# Reading an antibody interface with a HicB antitoxin

The starting design is an antibody Fv set against a type II toxin-antitoxin system HicB family antitoxin from Paenibacillus, possibly just one domain of it.

Target: MSKAFTILVEEDYASRNFSAYVPELRLNVVGDTEEDVISSVKDLISAELEKPLAIKTFAAKIVSVNIETIQSGKYANA

Starting design: VH: QVQLQQPGTDLVKPGASVKLSCKASGYTSTDFLFHWVKQRPGQGLEWIGNISLKDGFTNQNEKFKNKATLTVDKSSSTAYMHLSSLTSEDSAVYYCAIRGNLRLYWGQGTTLTVSS VL: DIVMTQSQKFMSTSVGDRVSVTCKASQNVLQFVAWYQQKPGQSPKALIYSASYRVSGVPDRFTGSGSGTDFTLTISDVQSEDLTEYFCEQAYSYPLTFGGGTKLEIK

Predicted complex (target, then binder):
């Protein structure tokens, strides 16, 4: 049986530098590619689950909100 | 596990250029970057830059922008570093490496000697 | 560039001792530090990644700690094969940078 975890992946396109965050365990990783950060997250999660202590986990939810912007020239009409 | 193969030594004259190679084997993906690192005795380790095997995208340490040129050959899974206008300051061990799982996996290094 | 400083180039120790190698970053690198062991004539070998996680197969006597700017590699119960060089690396931002190294020597 497997347990699913949430991964938030970010890429800095200027340097092709990836980061990832696992909210359920509050873990961060960096890497050269999306594949690498996913592999790194799996490795860190496995290391945390092997600890003898009870592991505190957190519920994760992705929510979208709309923010009204102050009009200043071209960018204010969103 | 990925293995990186580098020639062991190279001897060159000042003012010449050299092309160092690094062949990757034992991997299941072509989406990774080769890193290059210079190590001189007493001077420590310096990151030269990286290059994507997949599409040739590079990040390069500004210190080496006029010294090193990085290229790849995707069909042979080989990265190359061209070093120009060699001087004694370029004598070093040059490593290639792959970054994965939050650390570097290093090749065996090529010892470059620039000697008159 | 982020400067990684290992303030002690040499450290004297004895087999069975506990020794700590330190590494200080010139700015916050979170936990994105790796530690490497390098024996003479060999390429570096990773011991610790993400400041405190041990690479599979690395003996339990190697532990890493720290976050932010101050990092420590601790070797408990030092063995003769541990009397070699150690350096840290930050992977928070480019250029990747390395500490200058710390050589462990017999007392």
């Amino acid at each position: 049986m497997s347990k699913a975890f949430t991964i938030l992946v970010e890429e800095d396109y200027a340097s092709r530098n990836f980061s990832a965050y696992v909210p359920e365990l509050r873990l961060n990783v960096v890497g050269d590619t999306e594949e690498d950060v996913i592999s790194s997250v799996k490795d860190l999660i496995s290391a945390e689950l092997e600890k003898p202590l009870a592991i505190k986990t957190f519920a994760a939810k992705i929510v979208s909100v709309n923010i009204e912007t102050i009009q200043s020239g071209k960018y204010a009409n969103a | 596990q990925v293995q990186l193969q580098q020639p062991g030594t190279d001897l060159v004259k000042p003012g010449a250029s050299v092309k160092l190679s690094c062949k990757a084997s034992g991997y299941t993906s072509t989406d990774f970057l080769f890193h290059w690192v210079k190590q001189r005795p007493g001077q420590g380790l310096e990151w030269i830059g990286n290059i994507s095997l997949k599409d040739g995208f590079t990040n390069q340490n500004e210190k080496f922008k006029n010294k090193a040129t990085l290229t790849v050959d995707k069909s042979s899974s080989t990265a190359y570093m061209h070093l120009s206008s060699l001087t004694s300051e370029d004598s070093a061990v040059y490593y290639c490496a792959i970054r994965g799982n939050l650390r570097l996996y290093w090749g065996q290094g090529t010892t470059l000697t620039v000697s008159s | 560039d982020i400067v990684m400083t290992q303030s002690q180039k040499f450290m004297s120790t004895s087999v069975g001792d506990r020794v700590s190698v330190t590494c200080k970053a010139s700015q916050n690198v979170l936990q994105f530090v790796a530690w490497y062991q390098q024996k003479p004539g060999q390429s570096p070998k990773a011991l610790i990644y993400s400041a405190s996680y041990r690479v599979s197969g690395v003996p339990d006597r190697f532990t890493g700690s720290g976050s932010g700017t101050d990092f420590t590699l601790t070797i408990s119960d030092v063995q003769s094969e541990d009397l070699t060089e150690y350096f840290c690396e930050q992977a928070y931002s480019y250029p990747l940078t390395f500490g200058g190294g710390t050589k462990l020597e017999i007392k």

Numbering runs sequentially along each chain. The heavy chain meets the target's Ser15–Arg16 segment and the loop around Asp32, while its CDR-H3 lies between the Val29 strand and the Ser40 helix. The light chain covers target Asn28 to Val30 and the helical Leu44, Ala47 and Glu48.

All structures and binding changes here are computed, not measured. Each mutant is compared with the baseline, the best design so far.

## Mutant 1

Q: Heavy-chain Leu102, in CDR-H3, rests against target Val29, Val30, Ser40 and Leu44. Would p.Leu102Val be preferred over the baseline for engaging the target?

A: No, the baseline is predicted to bind better. Valine touches only Ser40, adding a backbone hydrogen bond there, and heavy-chain Arg99 loses its salt bridge to target Asp32. The short, branched side chain may fit this spot awkwardly.

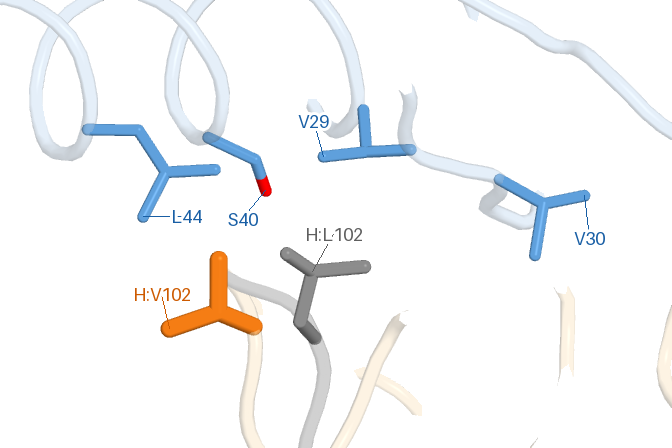
Heavy-chain p.Leu102Val near target Val29, Val30, Ser40 and Leu44, with the old side chain gray, the new one orange and target residues blue. Dashes in these pictures mark polar contacts in a single prediction; a bond that most other predictions lack is treated as absent in the text.

## Mutant 2

Q: Is the interaction likely to be reinforced by heavy-chain p.Leu102Gly, which removes that leucine's side chain from target Val29, Val30, Ser40 and Leu44?

A: No, it is predicted to stay about the same, and the baseline stands. Glycine only grazes the target and heavy-chain Arg99 loses its contacts, but new light-chain hydrogen bonds to target Asn28 may compensate. Lost bulk alone therefore cannot explain valine's result.

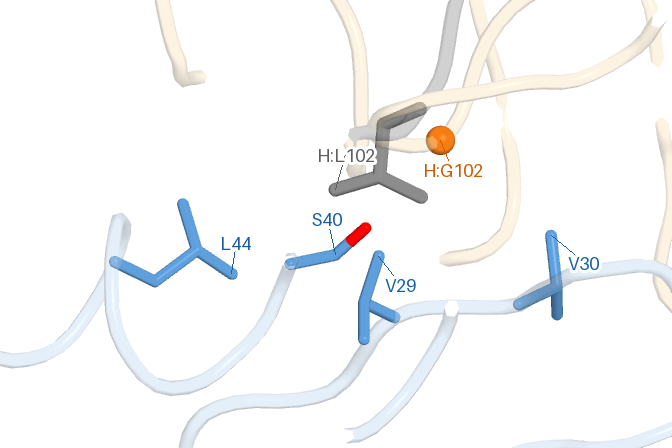
Heavy-chain p.Leu102Gly near target Val29, Val30, Ser40 and Leu44.

## Mutant 3

Q: Heavy-chain Phe32 grazes target Thr33, Phe57 lies against Ser15 and Arg16, and Arg99 contacts Gly31 and forms a salt bridge with Asp32. Would heavy-chain p.Phe32Met/p.Phe57Ser/p.Arg99Tyr improve our hit?

A: No, a large setback is predicted. The mutant cannot be placed reliably, so its contacts are unknown. Losing aromatic packing and a charge pair together may be costly, but no single swap can be blamed.

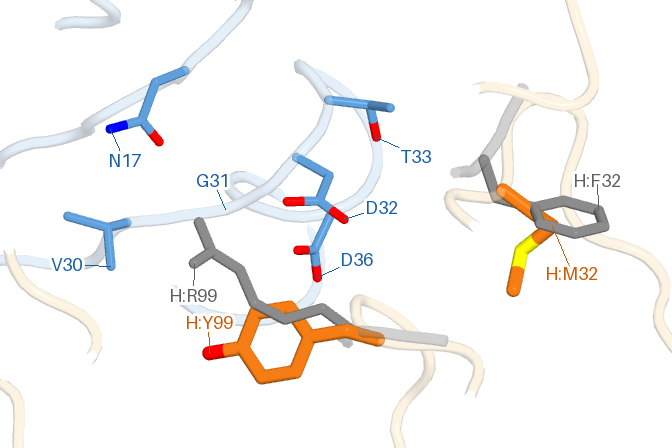
Heavy-chain p.Arg99Tyr and p.Phe32Met, overlaid on the earlier design's pose, near target Val30, Gly31, Asp32 and Thr33.

## Mutant 4

Q: Light-chain Tyr53, in CDR-L2, leans on target Leu44 and Ala47 and hydrogen-bonds to Glu48. Would p.Tyr53Met hurt how this binder sticks?

A: Yes, it is predicted to hurt, and the pose becomes uncertain. Methionine is hydrophobic but lacks both the flat ring and the hydroxyl that plausibly suit this helix face.

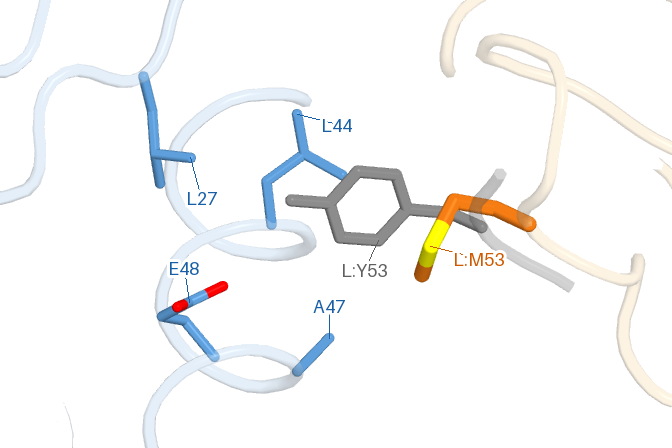
Light-chain p.Tyr53Met near target Leu44, Ala47 and Glu48.

## Mutant 5

Q: Heavy-chain Asn101, in CDR-H3, hydrogen-bonds to target Ser39 and, through its backbone, to Asp36 and Ser40. True or false: p.Asn101Val changes binding very little.

A: False; predicted binding deteriorates. Valine settles against target Val29 and Ser40 without those hydrogen bonds, and heavy-chain Leu102 loses touch with target Val29 and Val30. This position seems to prefer a polar residue.

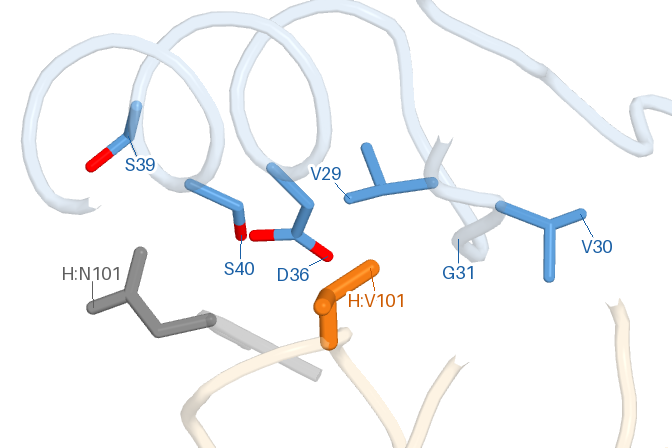
Heavy-chain p.Asn101Val near target Val29, Asp36, Ser39 and Ser40.

## Mutant 6

Q: Would light-chain p.Tyr53Arg, replacing the tyrosine that contacts target Leu44, Ala47 and Glu48, be preferred over the baseline?

A: No, the baseline is predicted to bind better. The mutant has no dependable pose. Arginine could in principle pair with Glu48, but charge apparently cannot stand in for tyrosine's ring and hydroxyl.

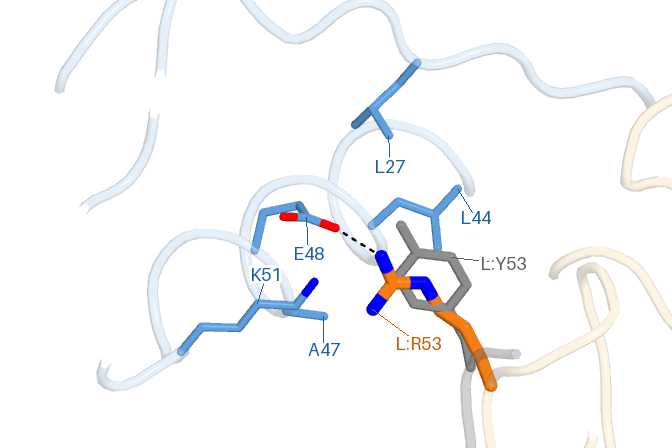
Light-chain p.Tyr53Arg near target Leu44, Ala47, Glu48 and Lys51.

## Mutant 7

Q: Light-chain p.Tyr53Phe keeps the ring that meets target Leu44 and Ala47 and drops the hydroxyl that meets Glu48. Is the interaction likely to be reinforced?

A: No, it is likely undermined. Phenylalanine preserves the packing but loses the Glu48 hydrogen bond, and light-chain Tyr94 loses its own to target Asp32. So small a chemical change suggests that the hydroxyl matters.

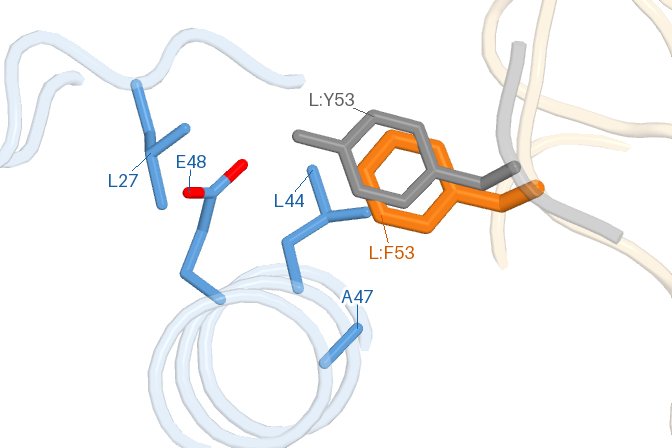
Light-chain p.Tyr53Phe near target Leu44, Ala47 and Glu48.

## Mutant 8

Q: Light-chain Phe32, in CDR-L1, covers target Asn28, Val29 and Val30. Would p.Phe32Asn improve our hit?

A: Yes, an improvement is predicted, and this becomes the baseline. Asparagine hydrogen-bonds to target Asn28. Light-chain Leu30, Ser50 and Tyr94 gain packing against target Asn28, Leu44 and Asn17, respectively, although some heavy-chain contacts lapse. A small polar residue may let the light chain sit more snugly along this strand.

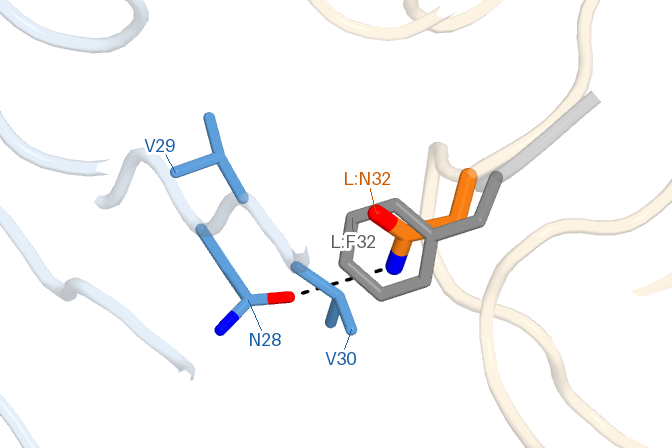
Light-chain p.Phe32Asn near target Asn28, Val29 and Val30.

## Mutant 9

Q: Light-chain Tyr53 now lies against target Leu44, Ala47 and Glu48, still hydrogen-bonding to the glutamate. Would p.Tyr53Trp hurt binding?

A: Yes, it is expected to hurt. Tryptophan keeps the packing and reaches target Lys51, but the hydrogen bond disappears, as does light-chain Ser50's contact with target Leu44. Extra surface does not seem to replace a well-placed hydroxyl.

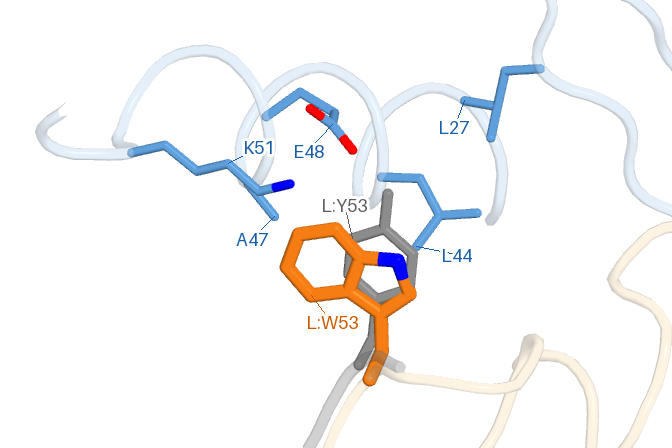
Light-chain p.Tyr53Trp near target Leu44, Ala47, Glu48 and Lys51.

## Mutant 10

Q: Heavy-chain Phe57 touches target Ser15 and Arg16. Heavy-chain Arg99 spans target Val30 to Asp32, with a backbone-directed hydrogen bond and a salt bridge, while light-chain Ala91 grazes Val30. True or false: heavy-chain p.Phe57Trp/p.Arg99Tyr/light-chain p.Ala91Tyr changes binding very little.

A: False; predicted binding deteriorates sharply. Heavy-chain Trp57 keeps only target Arg16, and heavy-chain Tyr99 hardly reaches Asp32. Light-chain Tyr91 meets target Val30, but other CDR-H3 contacts slip. The large rings may crowd the interface, though their effects cannot be separated.

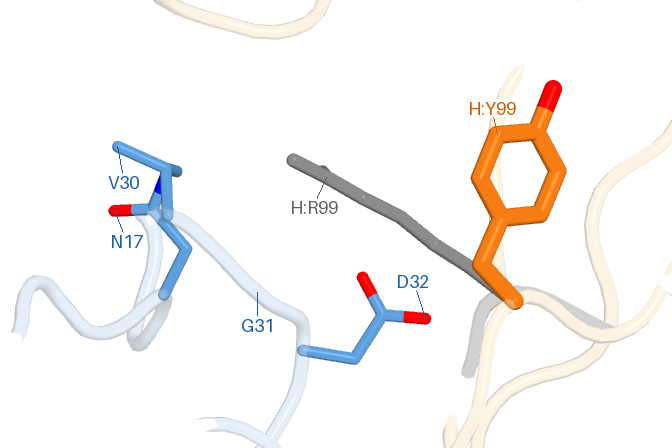
Heavy-chain p.Arg99Tyr near target Asn17, Val30, Gly31 and Asp32.

## Mutant 11

Q: Heavy-chain Ser52 skims target Arg16, and heavy-chain Arg99 holds Val30 to Asp32. Light-chain Tyr94 touches target Ser15 and Asn17 and hydrogen-bonds to Asp32. Would heavy-chain p.Ser52Tyr/p.Arg99Ser/light-chain p.Tyr94Asn be preferred over the baseline?

A: No, the baseline is predicted to bind far better. No trustworthy pose emerges. Shortening both of these partners of target Asp32 is a plausible cause, but the added bulk at heavy-chain position 52 could also contribute.

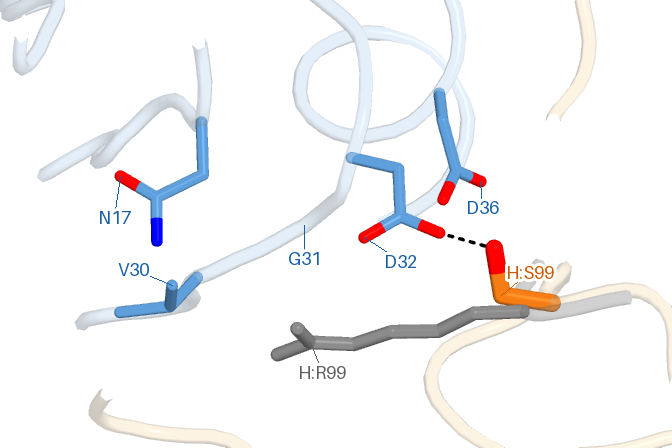
Heavy-chain p.Arg99Ser near target Val30, Gly31, Asp32 and Asp36.

## Mutant 12

Q: Light-chain Asn32 hydrogen-bonds to target Asn28. Is the interaction likely to be reinforced by p.Asn32His?

A: No, it is likely undermined. Histidine keeps the hydrogen bond and covers target Asn28, Val29 and Val30, much as phenylalanine did, while light-chain Tyr53 loses packing against target Glu48. Both rings trail asparagine, suggesting that small size matters here.

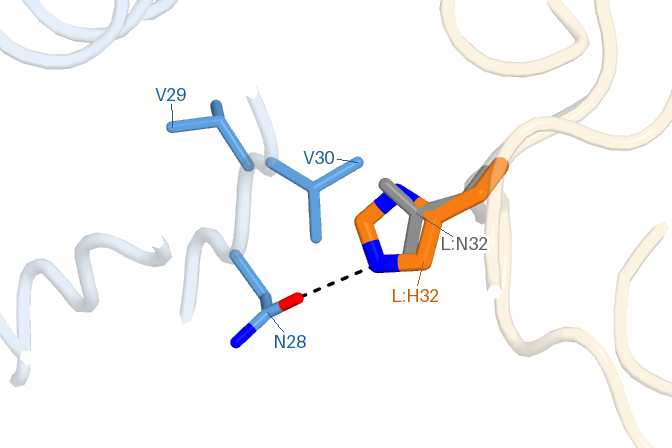
Light-chain p.Asn32His near target Asn28, Val29 and Val30.

## Mutant 13

Q: Heavy-chain Leu33, in CDR-H1, sits against target Asp32. Would p.Leu33Ser improve our hit?

A: No, a setback is predicted. Serine still touches Asp32 and nothing else shifts, so the contacts do not explain the result. Leucine may simply fill the space better.

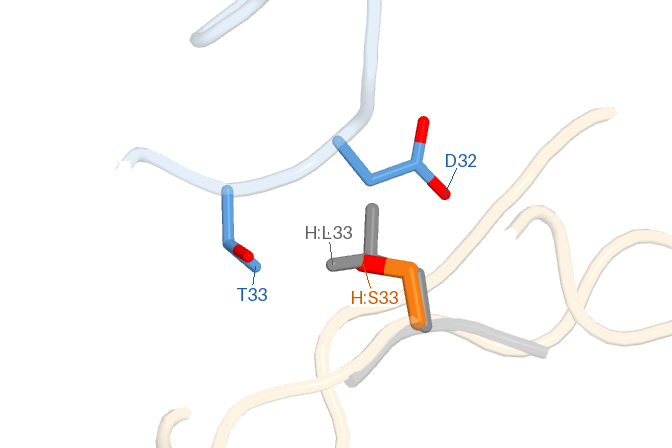
Heavy-chain p.Leu33Ser near target Asp32 and Thr33.

## Mutant 14

Q: Heavy-chain Asn101 now makes just a backbone hydrogen bond to target Asp36. Would p.Asn101Lys hurt binding?

A: No, it should actually help, according to the prediction, and this becomes the baseline. Lysine keeps the backbone bond and adds a salt bridge to target Asp43, although light-chain Tyr53 loses packing against target Glu48. A long, positive side chain probably suits this acidic surface in a way valine cannot.

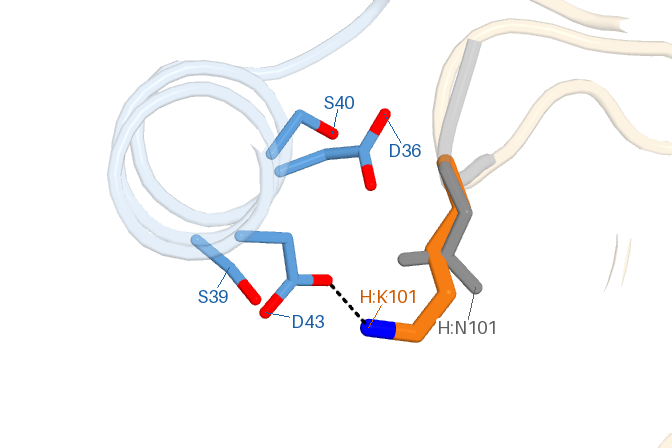
Heavy-chain p.Asn101Lys near target Asp36, Ser39, Ser40 and Asp43.

## Mutant 15

Q: Heavy-chain His35 hydrogen-bonds to target Asp32, which heavy-chain Arg99 now merely rests against. Light-chain Asn32 hydrogen-bonds to target Asn28. True or false: heavy-chain p.His35Asn/p.Arg99Tyr/light-chain p.Asn32Ile changes binding very little.

A: False; predicted binding deteriorates greatly, and the pose is unresolved. Isoleucine's side chain cannot hydrogen-bond, and asparagine may not reach as histidine does. Polar anchors could thus be lost on both chains, but no swap is isolated.

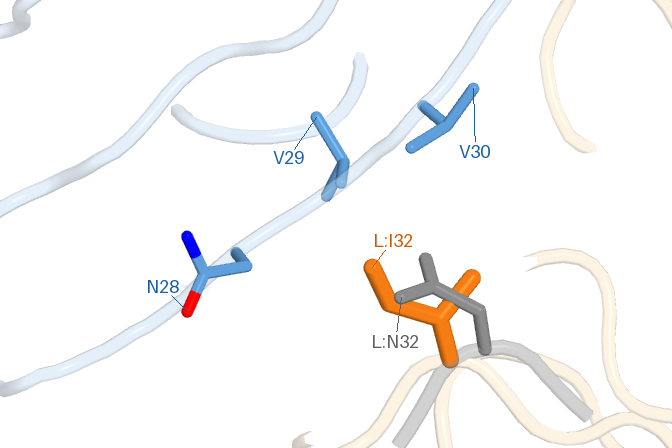
Light-chain p.Asn32Ile near target Asn28, Val29 and Val30.

## Mutant 16

Q: Heavy-chain Arg99 rests against target Asp32, heavy-chain Gly100 brushes Asp36, and light-chain Ser50 touches Leu44. Would heavy-chain p.Arg99Tyr/p.Gly100Arg/light-chain p.Ser50Val be preferred over the baseline?

A: Yes, it is predicted to bind better and becomes the baseline. Heavy-chain Tyr99 lies against target Gly31 and Asp32, and heavy-chain Arg100 forms salt bridges with target Glu35 and Asp36. Light-chain Val50 contacts the hydrophobic target Val29 and Leu44. Light-chain Tyr53 regains packing against target Glu48, and light-chain Tyr94 its hydrogen bond to Asp32, while heavy-chain Lys101 loses its salt bridge.

Better matching of charge and hydrophobic surface is a likely reason, but the credit belongs to the set. Since p.Arg99Tyr also appears in much poorer mutants, its value may depend on the accompanying swaps.

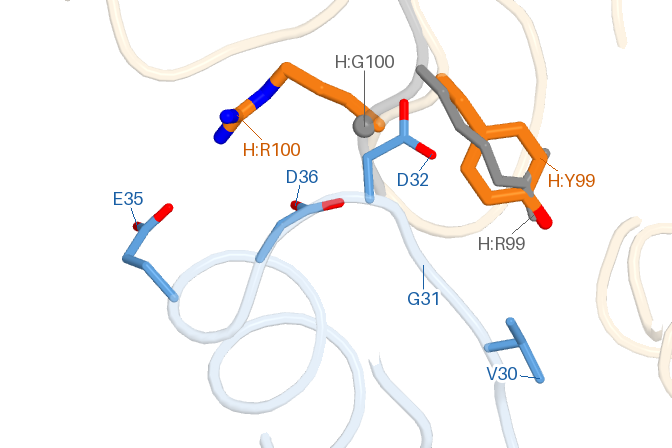
Heavy-chain p.Arg99Tyr and p.Gly100Arg near target Gly31, Asp32, Glu35 and Asp36.

## Mutant 17

Q: Light-chain Gln31, in CDR-L1, lightly brushes target Arg26, Leu27 and Asn28. Is the interaction likely to be reinforced by p.Gln31Phe?

A: No, it is likely left about as is, and the baseline stands. Phenylalanine only skims Arg26. This position probably lies too near the rim for a ring to add much.

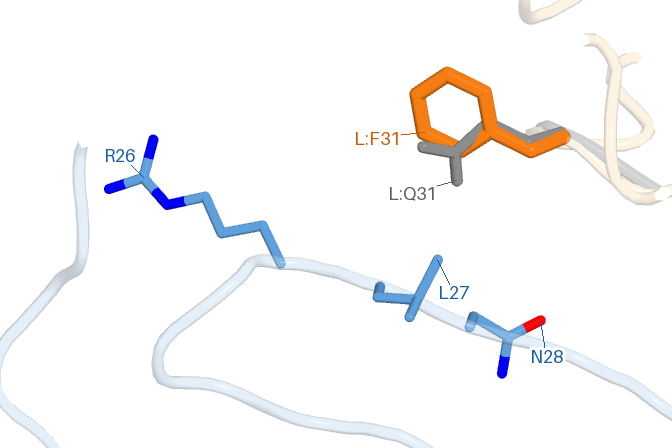
Light-chain p.Gln31Phe near target Arg26, Leu27 and Asn28.

## What this target wants

The best design is mutant 16, carrying heavy-chain p.Arg99Tyr/p.Gly100Arg/p.Asn101Lys and light-chain p.Phe32Asn/p.Ser50Val. It is predicted to bind far better than the start, with a confidently modelled interface.

Final design: VH: QVQLQQPGTDLVKPGASVKLSCKASGYTSTDFLFHWVKQRPGQGLEWIGNISLKDGFTNQNEKFKNKATLTVDKSSSTAYMHLSSLTSEDSAVYYCAIYRKLRLYWGQGTTLTVSS VL: DIVMTQSQKFMSTSVGDRVSVTCKASQNVLQNVAWYQQKPGQSPKALIYVASYRVSGVPDRFTGSGSGTDFTLTISDVQSEDLTEYFCEQAYSYPLTFGGGTKLEIK

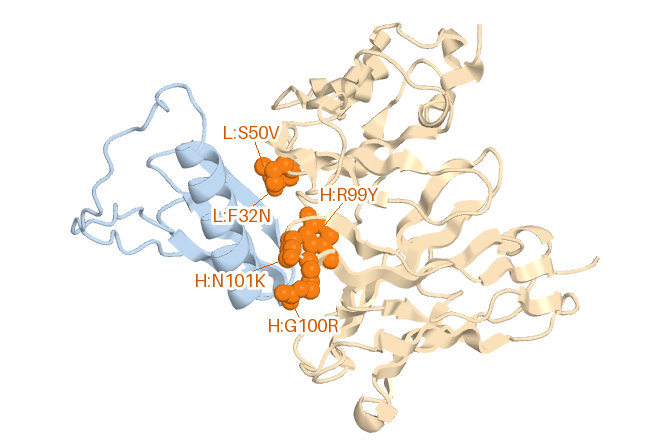
The final complex, with the target pale blue, the binder pale orange and side chains that differ from the start as orange spheres.

The predictions favor positive side chains at heavy-chain positions 100 and 101, near the target's acidic Glu35, Asp36 and Asp43, although arginine is tested only in combination and lysine's salt bridge does not persist. They also favor keeping target Asp32 enclosed, with packing from heavy-chain Leu33 and Tyr99 and hydrogen bonds from heavy-chain His35 and light-chain Tyr94.

Along the target helix, light-chain Tyr53 is preferred to every alternative tried, apparently for both its ring and its hydroxyl. Light-chain Tyr49 and Val50 add hydrophobic contact with target Leu44. Beside the Asn28 strand, light-chain position 32 does best with a small polar residue. Heavy-chain Asp55, Phe57 and Asn59 hold target Ser15 and Arg16 in the final model, though none is tested alone.

The predictions argue against rings at light-chain position 32, valine at heavy-chain position 101 or 102, serine at heavy-chain position 33, and replacing several partners of target Asp32 at once.